# A helical minibinder against bacterial dihydrofolate reductase: side chains at the interface

## The target and its site

The target is a bacterial dihydrofolate reductase, the enzyme that reduces dihydrofolate to tetrahydrofolate. The binder is a 73-residue helical minibinder. Every structure here, and every judgement of binding, is computed from a model's reading of the interface; none is measured.

Target sequence: MTISMIAAMARNRVIGRDGQLPWSLPDDMAHFMKHTRGHAVIMGRRTFDTLDGPLTNRNNIILTRQRHLAVDGATIVHTLDQAIAAAGDDDEPFIAGGEDIYRLALPRADRIYLTVVHASPNGDTRFPPFDASDWQIVENIHHPTDDRHTHAFDFLTYQRIDRRH

Starting binder sequence: MLTPEQEARLRAGRTDIVAFRKDMGGKNANKMLLRMYATNLGVETPEGYKALKAAYEKILAEEEAKVKAKKKR

This is the structural model for those sequences.
Amino acid sequence: MTISMIAAMARNRVIGRDGQLPWSLPDDMAHFMKHTRGHAVIMGRRTFDTLDGPLTNRNNIILTRQRHLAVDGATIVHTLDQAIAAAGDDDEPFIAGGEDIYRLALPRADRIYLTVVHASPNGDTRFPPFDASDWQIVENIHHPTDDRHTHAFDFLTYQRIDRRH
Amino acid sequence: MLTPEQEARLRAGRTDIVAFRKDMGGKNANKMLLRMYATNLGVETPEGYKALKAAYEKILAEEEAKVKAKKKR
């Protein structure tokens, strides 16, 4: 099992503002959909609330402190261990945010798909800092801005260096 | 209510909108997509958001009509 995090952040680590992204990047949305299709997607309740319901073709897992939440088409869990167990035999469950969920999952993550947006907007949530010496960049693809995108950005893939240290 | 430029920018995204809705479960994607295009168009007011939503729904209706027309052939 590879536990992956997937996120888009600005150069100043901002990931959101008032439950909204401070950019419009359709090809990053496509990148998210391509990687997560067929996999578990673990998200916090606030992130789930940015949707009108579960994502299809994915095992939707909502990690929340709410004891009585029930969502048709989603599994509700209360700890990260429960979230990982709910992924079952999935070979690559995804952590899809928000800030608190990324921070909780970072010590357990094996891989980070991180889009770095060439911007430094104001925002109220941030991707957690992580020690780059613990990670190797195994993919770095530049995406220029164009008529469909508000910014240029890079698709980075970080692989955790052996944690047996 | 959208400016002609805003309308053109939204319509340039119609293929993306259709593809994302198909992947994400149709109406379940609407709130997130509307917020993404609000950022794209620089919409910050409730009135602007209402105009965006109306134009977005018109695009969806047009694309659904195209699908129905193709199935009848």

The site combines greasy and charged surfaces. Target residues P26, M29 and M33 offer a hydrophobic helix face, flanked by the loop carrying W23 and S24. Nearby lie R37 and R58, the polar stretch from D49 to T56, and a further loop containing D147 and R148. The starting binder meets this surface with helices 1 and 2. Each trial below changes the best design so far.

## Around Q20, R37 and R58

Trial 1 is the swap R35→F. Under this variant, interaction with the target is predicted to be strongly disfavoured, so the starting design is kept. Binder residue R35, on helix 2, packs against target Q20, and F35 still does. The swap removes a positive charge and sets an aromatic ring against a polar side chain, which may suit Q20 less well, but the contacts do not explain so large a drop.

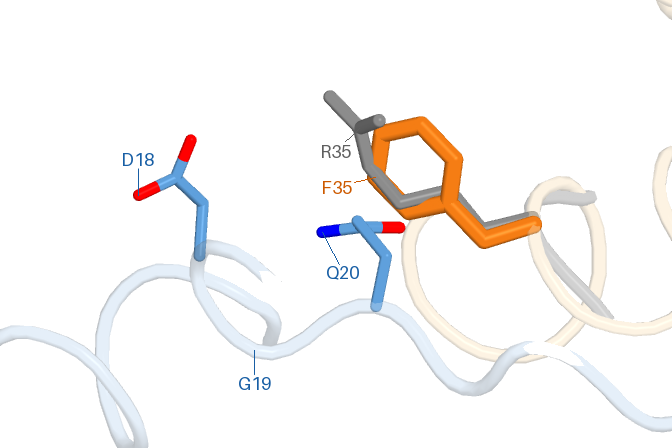
Close-up of R35→F, with the old side chain in gray, the new one in orange and target residues D18, G19 and Q20 in blue. Dashes in these pictures mark polar contacts in a single prediction; the discussion ignores those that don't recur across predictions.

Trial 2 combines D23→A + R35→Q + Y37→V. Versus the best design so far, it is predicted to bind far worse, and the starting design stands. On helix 1, D23 forms salt bridges with target R37 and R58, packs on M33, and uses its backbone to hydrogen-bond T56 and R58. R35 packs on Q20, while Y37 only grazes P26. The model finds no dependable placement for the variant, so its new contacts cannot be read. Alanine has no charge to offer the two arginines, a likely part of the loss, though the swaps are not separated.

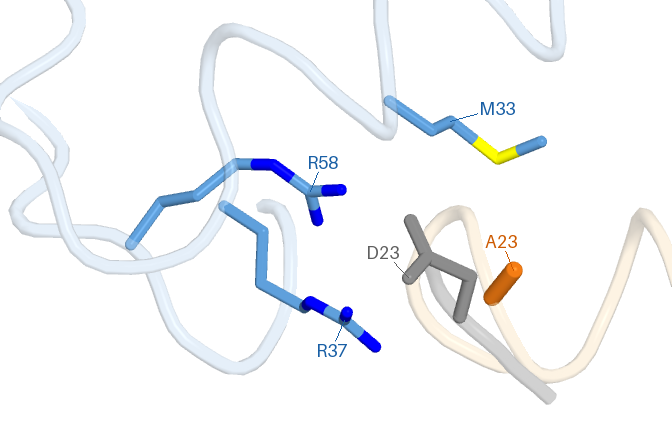
Close-up of D23→A, with target residues M33, R37 and R58.

Trial 3 brings together D16→S + D23→S + M24→I + K27→R. In terms of binding, this is predicted to be a large step backward from the best design so far, which remains unchanged. Before the swaps, D16 pairs with target R148 and D23 with R37 and R58. M24 packs on M33 and L55 and shares a backbone hydrogen bond with T56; K27 lies at the edge of D52. The variant's pose is too uncertain to assign new contacts. Serine is polar but uncharged, so losing both acids plausibly hurts, without clearing the other swaps of blame.

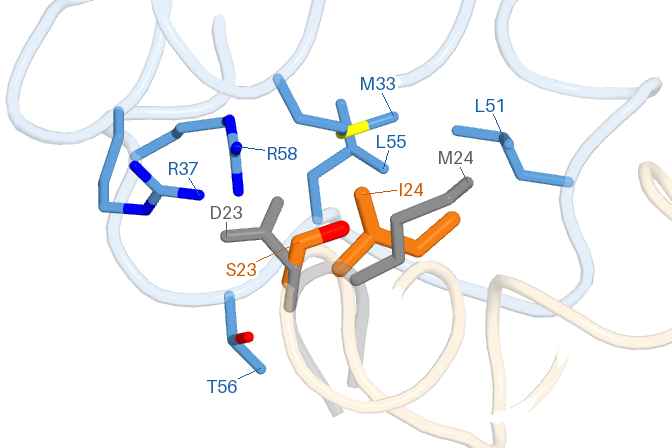
Close-up of D23→S and M24→I, the variant laid onto the earlier design's pose, with target residues M33, R37, L51, L55, T56 and R58.

## Facing P26 and R148

Trial 4 is the swap G13→F. It is probably a better binder, by the model's prediction, and is carried forward. G13, on helix 1, has no steady contact with the target; F13 packs on P26 and R148. Elsewhere, the side chains of binder R9 and N40 gain hydrogen bonds to the backbones of D147 and R148 respectively, and T39 packs on S24. A plausible reason is that the aromatic ring supplies hydrophobic surface where glycine has no side chain.

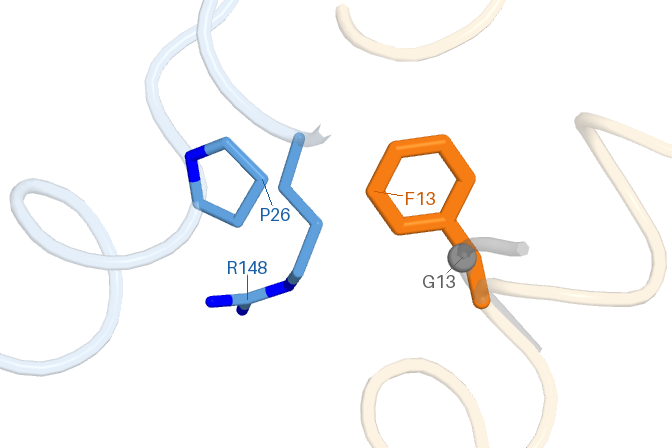
Close-up of G13→F, with target residues P26 and R148.

Trial 5 tests A12→I + Y37→F + N40→F. Set against the best design so far, the substitution set is predicted to match it, and the G13→F design is retained. I12 gains packing on target R148, where A12 has no steady contact. Position 37 touches nothing steadily before or after. N40 gives up hydrogen bonds to S24 and the backbone of R148, while F40 packs on S24, D147 and R148. R9 loses its bond to D147, and T39 its packing on S24. The added hydrophobic contact may roughly offset the lost polar contact.

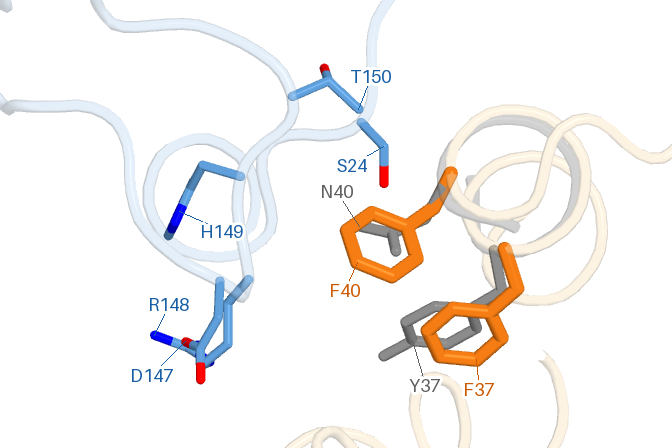
Close-up of N40→F and Y37→F, with target residues S24, D147, R148, H149 and T150.

Trial 6 combines F13→I + D16→S + N28→H + K31→R. For this target, the set is predicted to be strongly unfavourable, and it is not carried forward. F13 packs on P26 and R148, and D16 pairs with R148. On helix 2, N28 bonds to the backbones of D52 and P54, while K31 reaches the backbone of D49 and packs along T50, L51 and D52. None of the replacements settles into a reliable pose. Serine cannot replace the charge of D16, one likely cost among several that cannot be told apart.

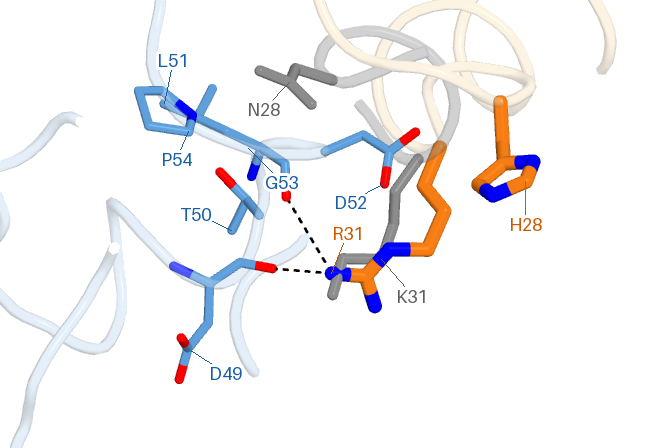
Close-up of K31→R and N28→H, with target residues D49, T50, L51, D52, G53 and P54.

Trial 7 joins A12→I + T39→V + N40→F + K72→R. Under this variant, interaction with the target is predicted to be favoured, and it becomes the best design so far. I12 packs on R148, and F40 packs on D147 and R148 in place of N40's polar contacts. V39 keeps the packing of T39 on W23 and S24. L33 gains contact with M29, while R9 loses its bond to D147. Position 72 is clear of the target. Valine's fully nonpolar side chain may suit W23, but trial 5 shares only I12 and F40 with this set, so the gain cannot be assigned to one swap.

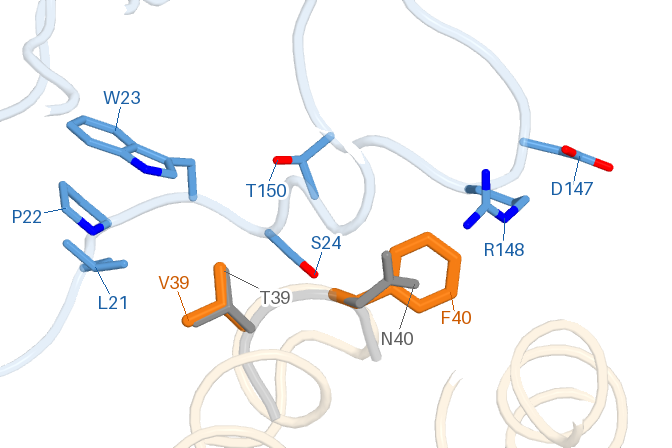
Close-up of T39→V and N40→F, with target residues L21, P22, W23, S24, D147, R148 and T150.

## Helix 3 and the inner face of helix 1

Trial 8 is the swap V67→A. Versus the best design so far, it is predicted to bind about equally well, and the trial 7 design stays in place. Position 67, on helix 3, has no steady target contact with either side chain. Trimming a side chain this far from the site would be expected to change little at the interface.

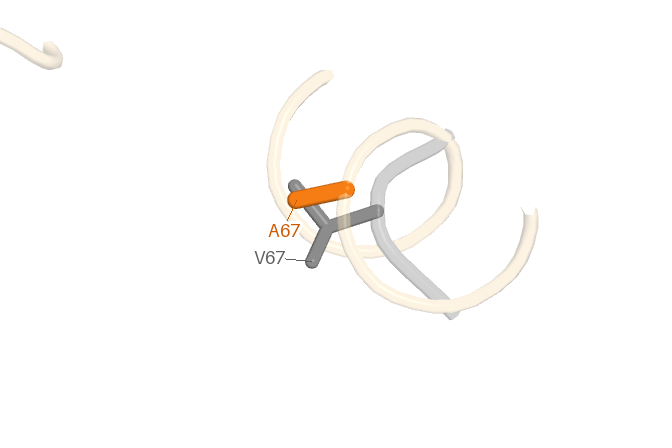
Close-up of V67→A, where no target residue is close enough to be drawn.

Trial 9 makes D16→W + F20→L + G25→L. In terms of binding, this is predicted to be a large step backward from the best design so far, which is kept. W16 packs on P26, D27, A30 and R148 but gives up D16's salt bridge with R148. F20 packs on P26, M29 and A30, whereas L20 makes only marginal contact with M29 and A30. L25 packs on L55 but loses G25's backbone bond to T56. New bonds from the backbones of N30 and M32 to D52 and T50 do not rescue the prediction. Tryptophan's bulk probably cannot make up for the missing charge, although the three swaps are not isolated.

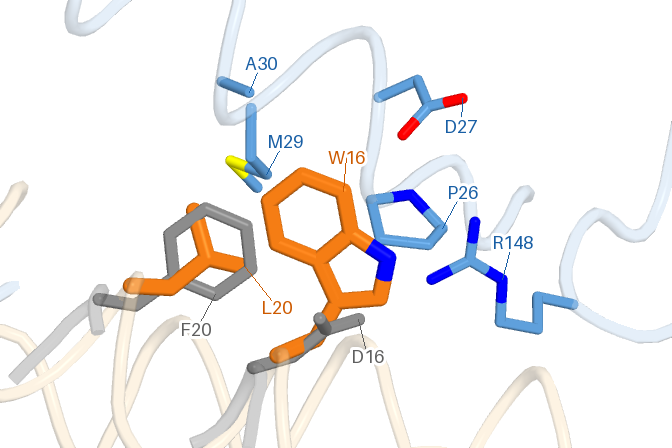
Close-up of D16→W and F20→L, with target residues P26, D27, M29, A30 and R148.

## Along the D52 to P54 loop

Trial 10 is the swap A29→S. It is probably a worse binder, by prediction, and is set aside. A29, on helix 2, has no steady contact, and S29 merely comes near target D52. The losses fall on its neighbours: G25 loses its backbone bond to T56, and N28 loses its backbone bond to D52 and its packing there. Serine adds a small polar group, but the contacts do not show why that disturbs the neighbours.

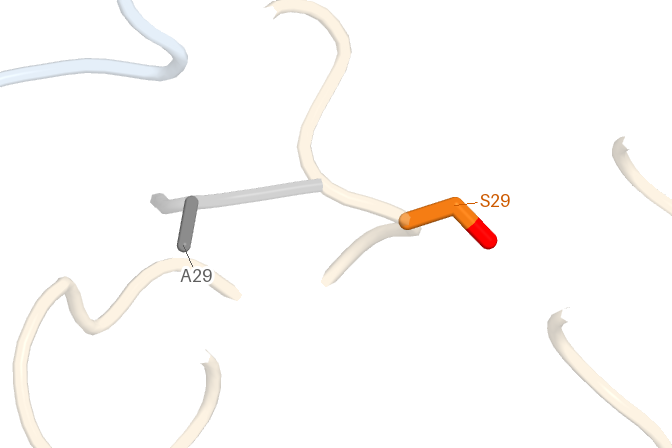
Close-up of A29→S, the old binder laid onto the new pose, where no target residue is close enough to be drawn.

Trial 11 is the swap N28→K. Measured against the best design so far, it is predicted to underperform, and N28 is retained. N28 packs on D52 and G53, its side chain bonds to the backbone of P54, and its backbone bonds to that of D52. K28 holds no steady contact. K22 and D23 gain backbone bonds to T56, while G25 loses one and M24 no longer packs on L55. Lysine's positive charge might be expected to suit D52, so charge alone seems a poor substitute for asparagine's compact polar group.

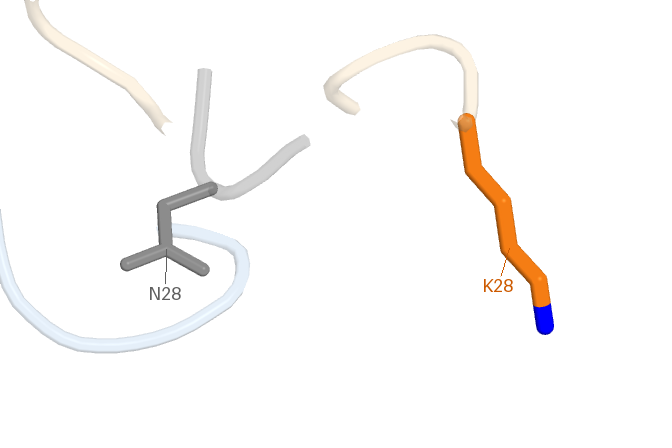
Close-up of N28→K, the old binder laid onto the new pose, where no target residue is close enough to be drawn.

## Across both helices

Trial 12 combines K27→G + K31→E + R35→A + F40→Y. For this target, the set is predicted to be strongly unfavourable, and nothing is carried forward. K31 bonds to the backbone of D49 and packs on T50 and D52; K27 lies near D52, R35 packs on Q20, and F40 packs on D147 and R148. The variant has no trustworthy pose. E31 would place a negative charge near acidic D49 and D52, a probable source of repulsion, but the other swaps may contribute.

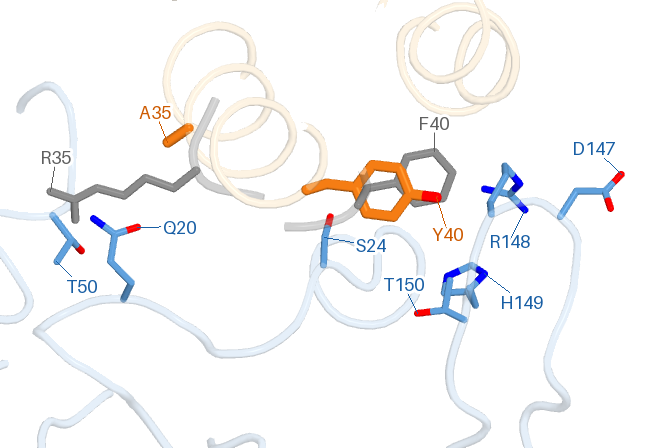
Close-up of F40→Y and R35→A, with target residues Q20, S24, T50, D147, R148, H149 and T150.

Trial 13 tests D16→E + M24→P + R35→Y + F40→M. Under this variant, interaction with the target is predicted to be strongly disfavoured, and the trial 7 design remains the reference. D16 pairs with R148, M24 packs on M33 and L55, R35 packs on Q20, and F40 packs on D147 and R148. What replaces these contacts is unclear, because the pose is unreliable. Proline generally fits poorly within a helix, so P24 is a reasonable suspect, not an isolated cause.

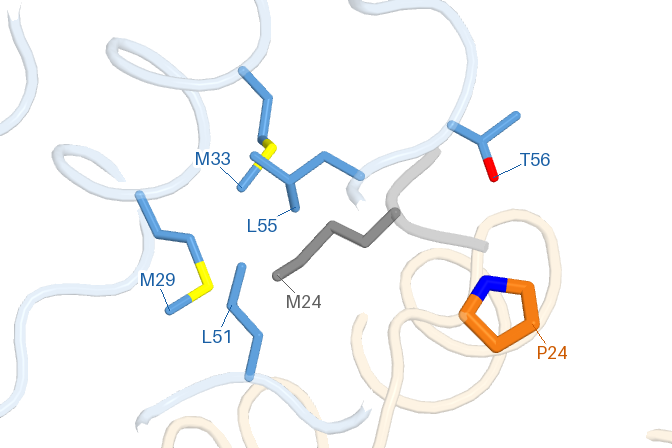
Close-up of M24→P, the variant laid onto the earlier design's pose, with target residues M29, M33, L51, L55 and T56.

Trial 14 makes I12→V + D16→E + F20→V. Versus the best design so far, it is predicted to bind about equally well, and it is not adopted. V12 still packs on R148, and E16 keeps the salt bridge there. V20 packs on M29 and M33, where F20 packs on P26, M29 and A30. D23 and M24 gain backbone bonds to N57 and T56, while N28 and K31 lose bonds to D52 and D49. The level result is consistent with swaps that preserve charge at 16 and hydrophobic character at 12 and 20.

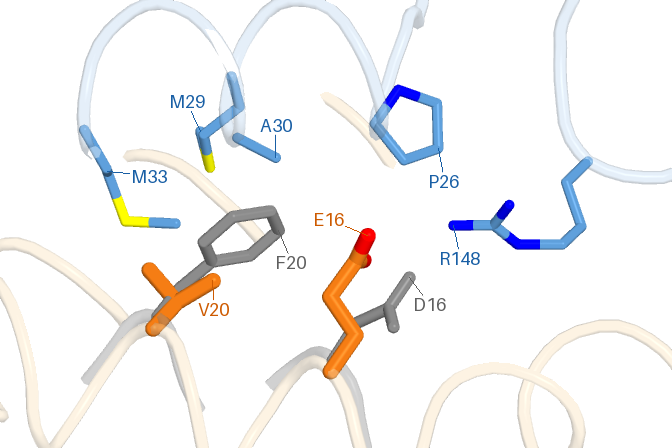
Close-up of F20→V and D16→E, with target residues P26, M29, A30, M33 and R148.

Trial 15 joins N28→L + A29→R + V39→Y. In terms of binding, this is predicted to be a large step backward from the best design so far, which is unchanged. L28 barely meets D52, losing N28's bonds to D52 and P54. R29 packs on D52 and bonds to it through its backbone. Y39 packs on P22, W23 and T150, and its side chain bonds to the backbone of P22. D16 now sits near the like charge of target D27. Leucine cannot form a side-chain hydrogen bond, one likely cost, though the swaps are not separated.

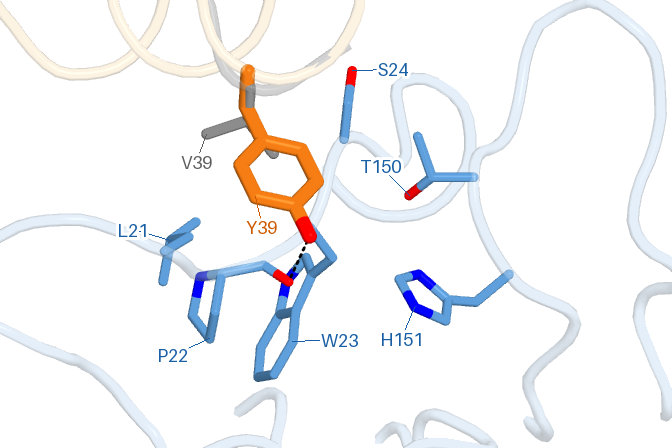
Close-up of V39→Y, with target residues L21, P22, W23, S24, T150 and H151.

Trial 16 combines D16→I + F20→A + K31→H + V39→A. It is probably a far worse binder, by prediction, and is left behind. I16 loses the salt bridge with R148 and only skims P26, M29, A30 and M33. A20 packs on M33. H31 bonds to the backbone of T50 and packs on L51, replacing K31's contacts with D49, T50 and D52. A39 keeps W23 but loses S24. Isoleucine cannot pair with R148's charge, which may explain part of the drop.

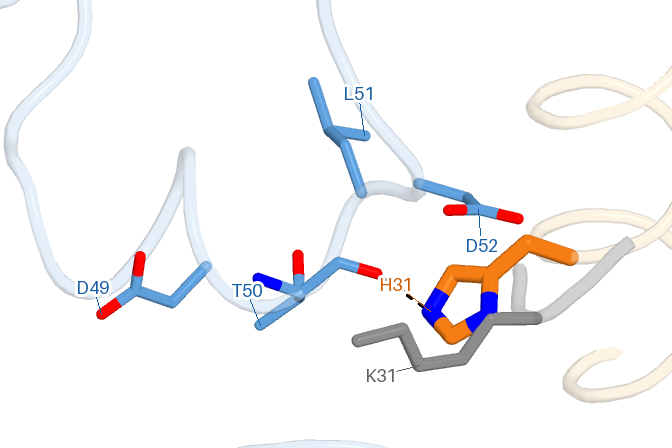
Close-up of K31→H, with target residues D49, T50, L51 and D52.

Trial 17 makes F20→A + Y49→K + L60→V. Set against the best design so far, the substitution set is predicted to outperform it, and it is carried forward. A20 exchanges F20's packing on P26, M29 and A30 for contact with M33. M24 gains packing on M29 and a backbone bond to T56, and D23 gains a backbone bond to N57. N28 loses its backbone bond to D52, and K31 its bond to D49. Positions 49 and 60, on helix 3, have no steady target contact. Alanine's smaller size may let its neighbours settle better, but the helix 3 swaps cannot be excluded.

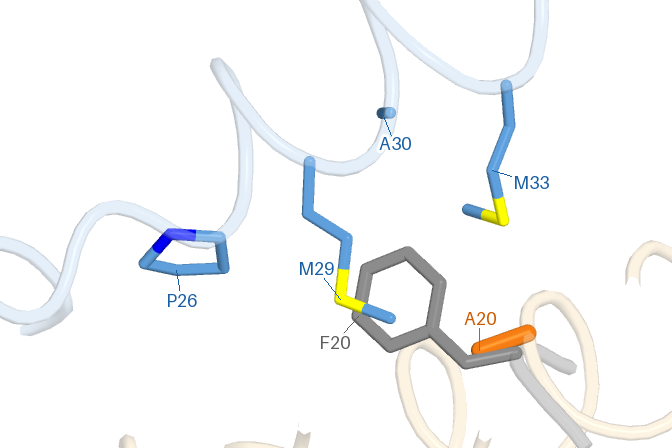
Close-up of F20→A, with target residues P26, M29, A30 and M33.

## The final design

The trial 17 design is the overall best, and its binding is predicted to be far better than that of the starting design.

Final binder sequence: MLTPEQEARLRIFRTDIVAARKDMGGKNANKMLLRMYAVFLGVETPEGKKALKAAYEKIVAEEEAKVKAKKRR

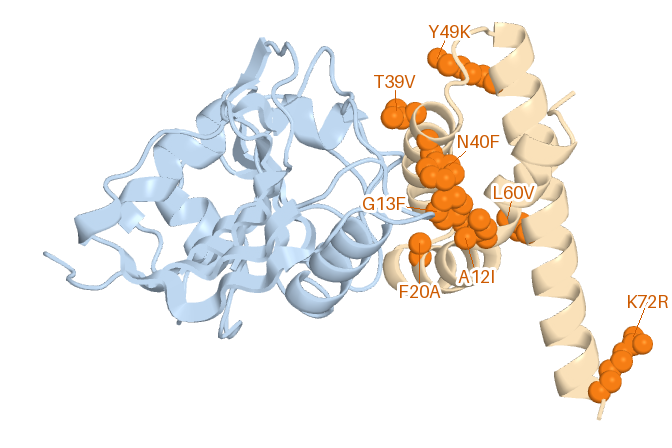
The whole final complex, with the target in pale blue, the binder in pale orange and the side chains that differ from the start as orange spheres.

## What this target wants from a binder

The predictions favour an acid at binder position 16, facing target R148. Aspartate is kept throughout, and glutamate holds the same salt bridge in a set that breaks even; serine, tryptophan and isoleucine appear only in much weaker sets. Position 23 likewise favours aspartate, between R37 and R58, although its replacements are never tested alone.

Beside these charges, the site favours hydrophobic side chains. Phenylalanine at 13 has the clearest support, because it is tested alone. Isoleucine at 12, valine at 39 and phenylalanine at 40 belong to a favoured set, with their separate shares unknown. Methionine at 24 serves M29, M33 and L55. Position 20 appears to tolerate a small side chain against M33, and bulk there is not essential.

Along the D49 to P54 stretch, the predictions favour asparagine at 28 and lysine at 31. Lysine at 28 is worse on its own; the evidence at 31 comes only from combined swaps, with glutamate a particular risk beside the target's acids. Alanine is preferred to serine at 29, and arginine to phenylalanine at 35, even though the contacts explain neither result well.

The things to avoid are removing the acids that face the arginines, trading N28 for charge or grease, and assuming that added bulk repays a lost salt bridge. Changes on helix 3, away from the target, offer less to reason from: V67→A is neutral, and the others are never isolated.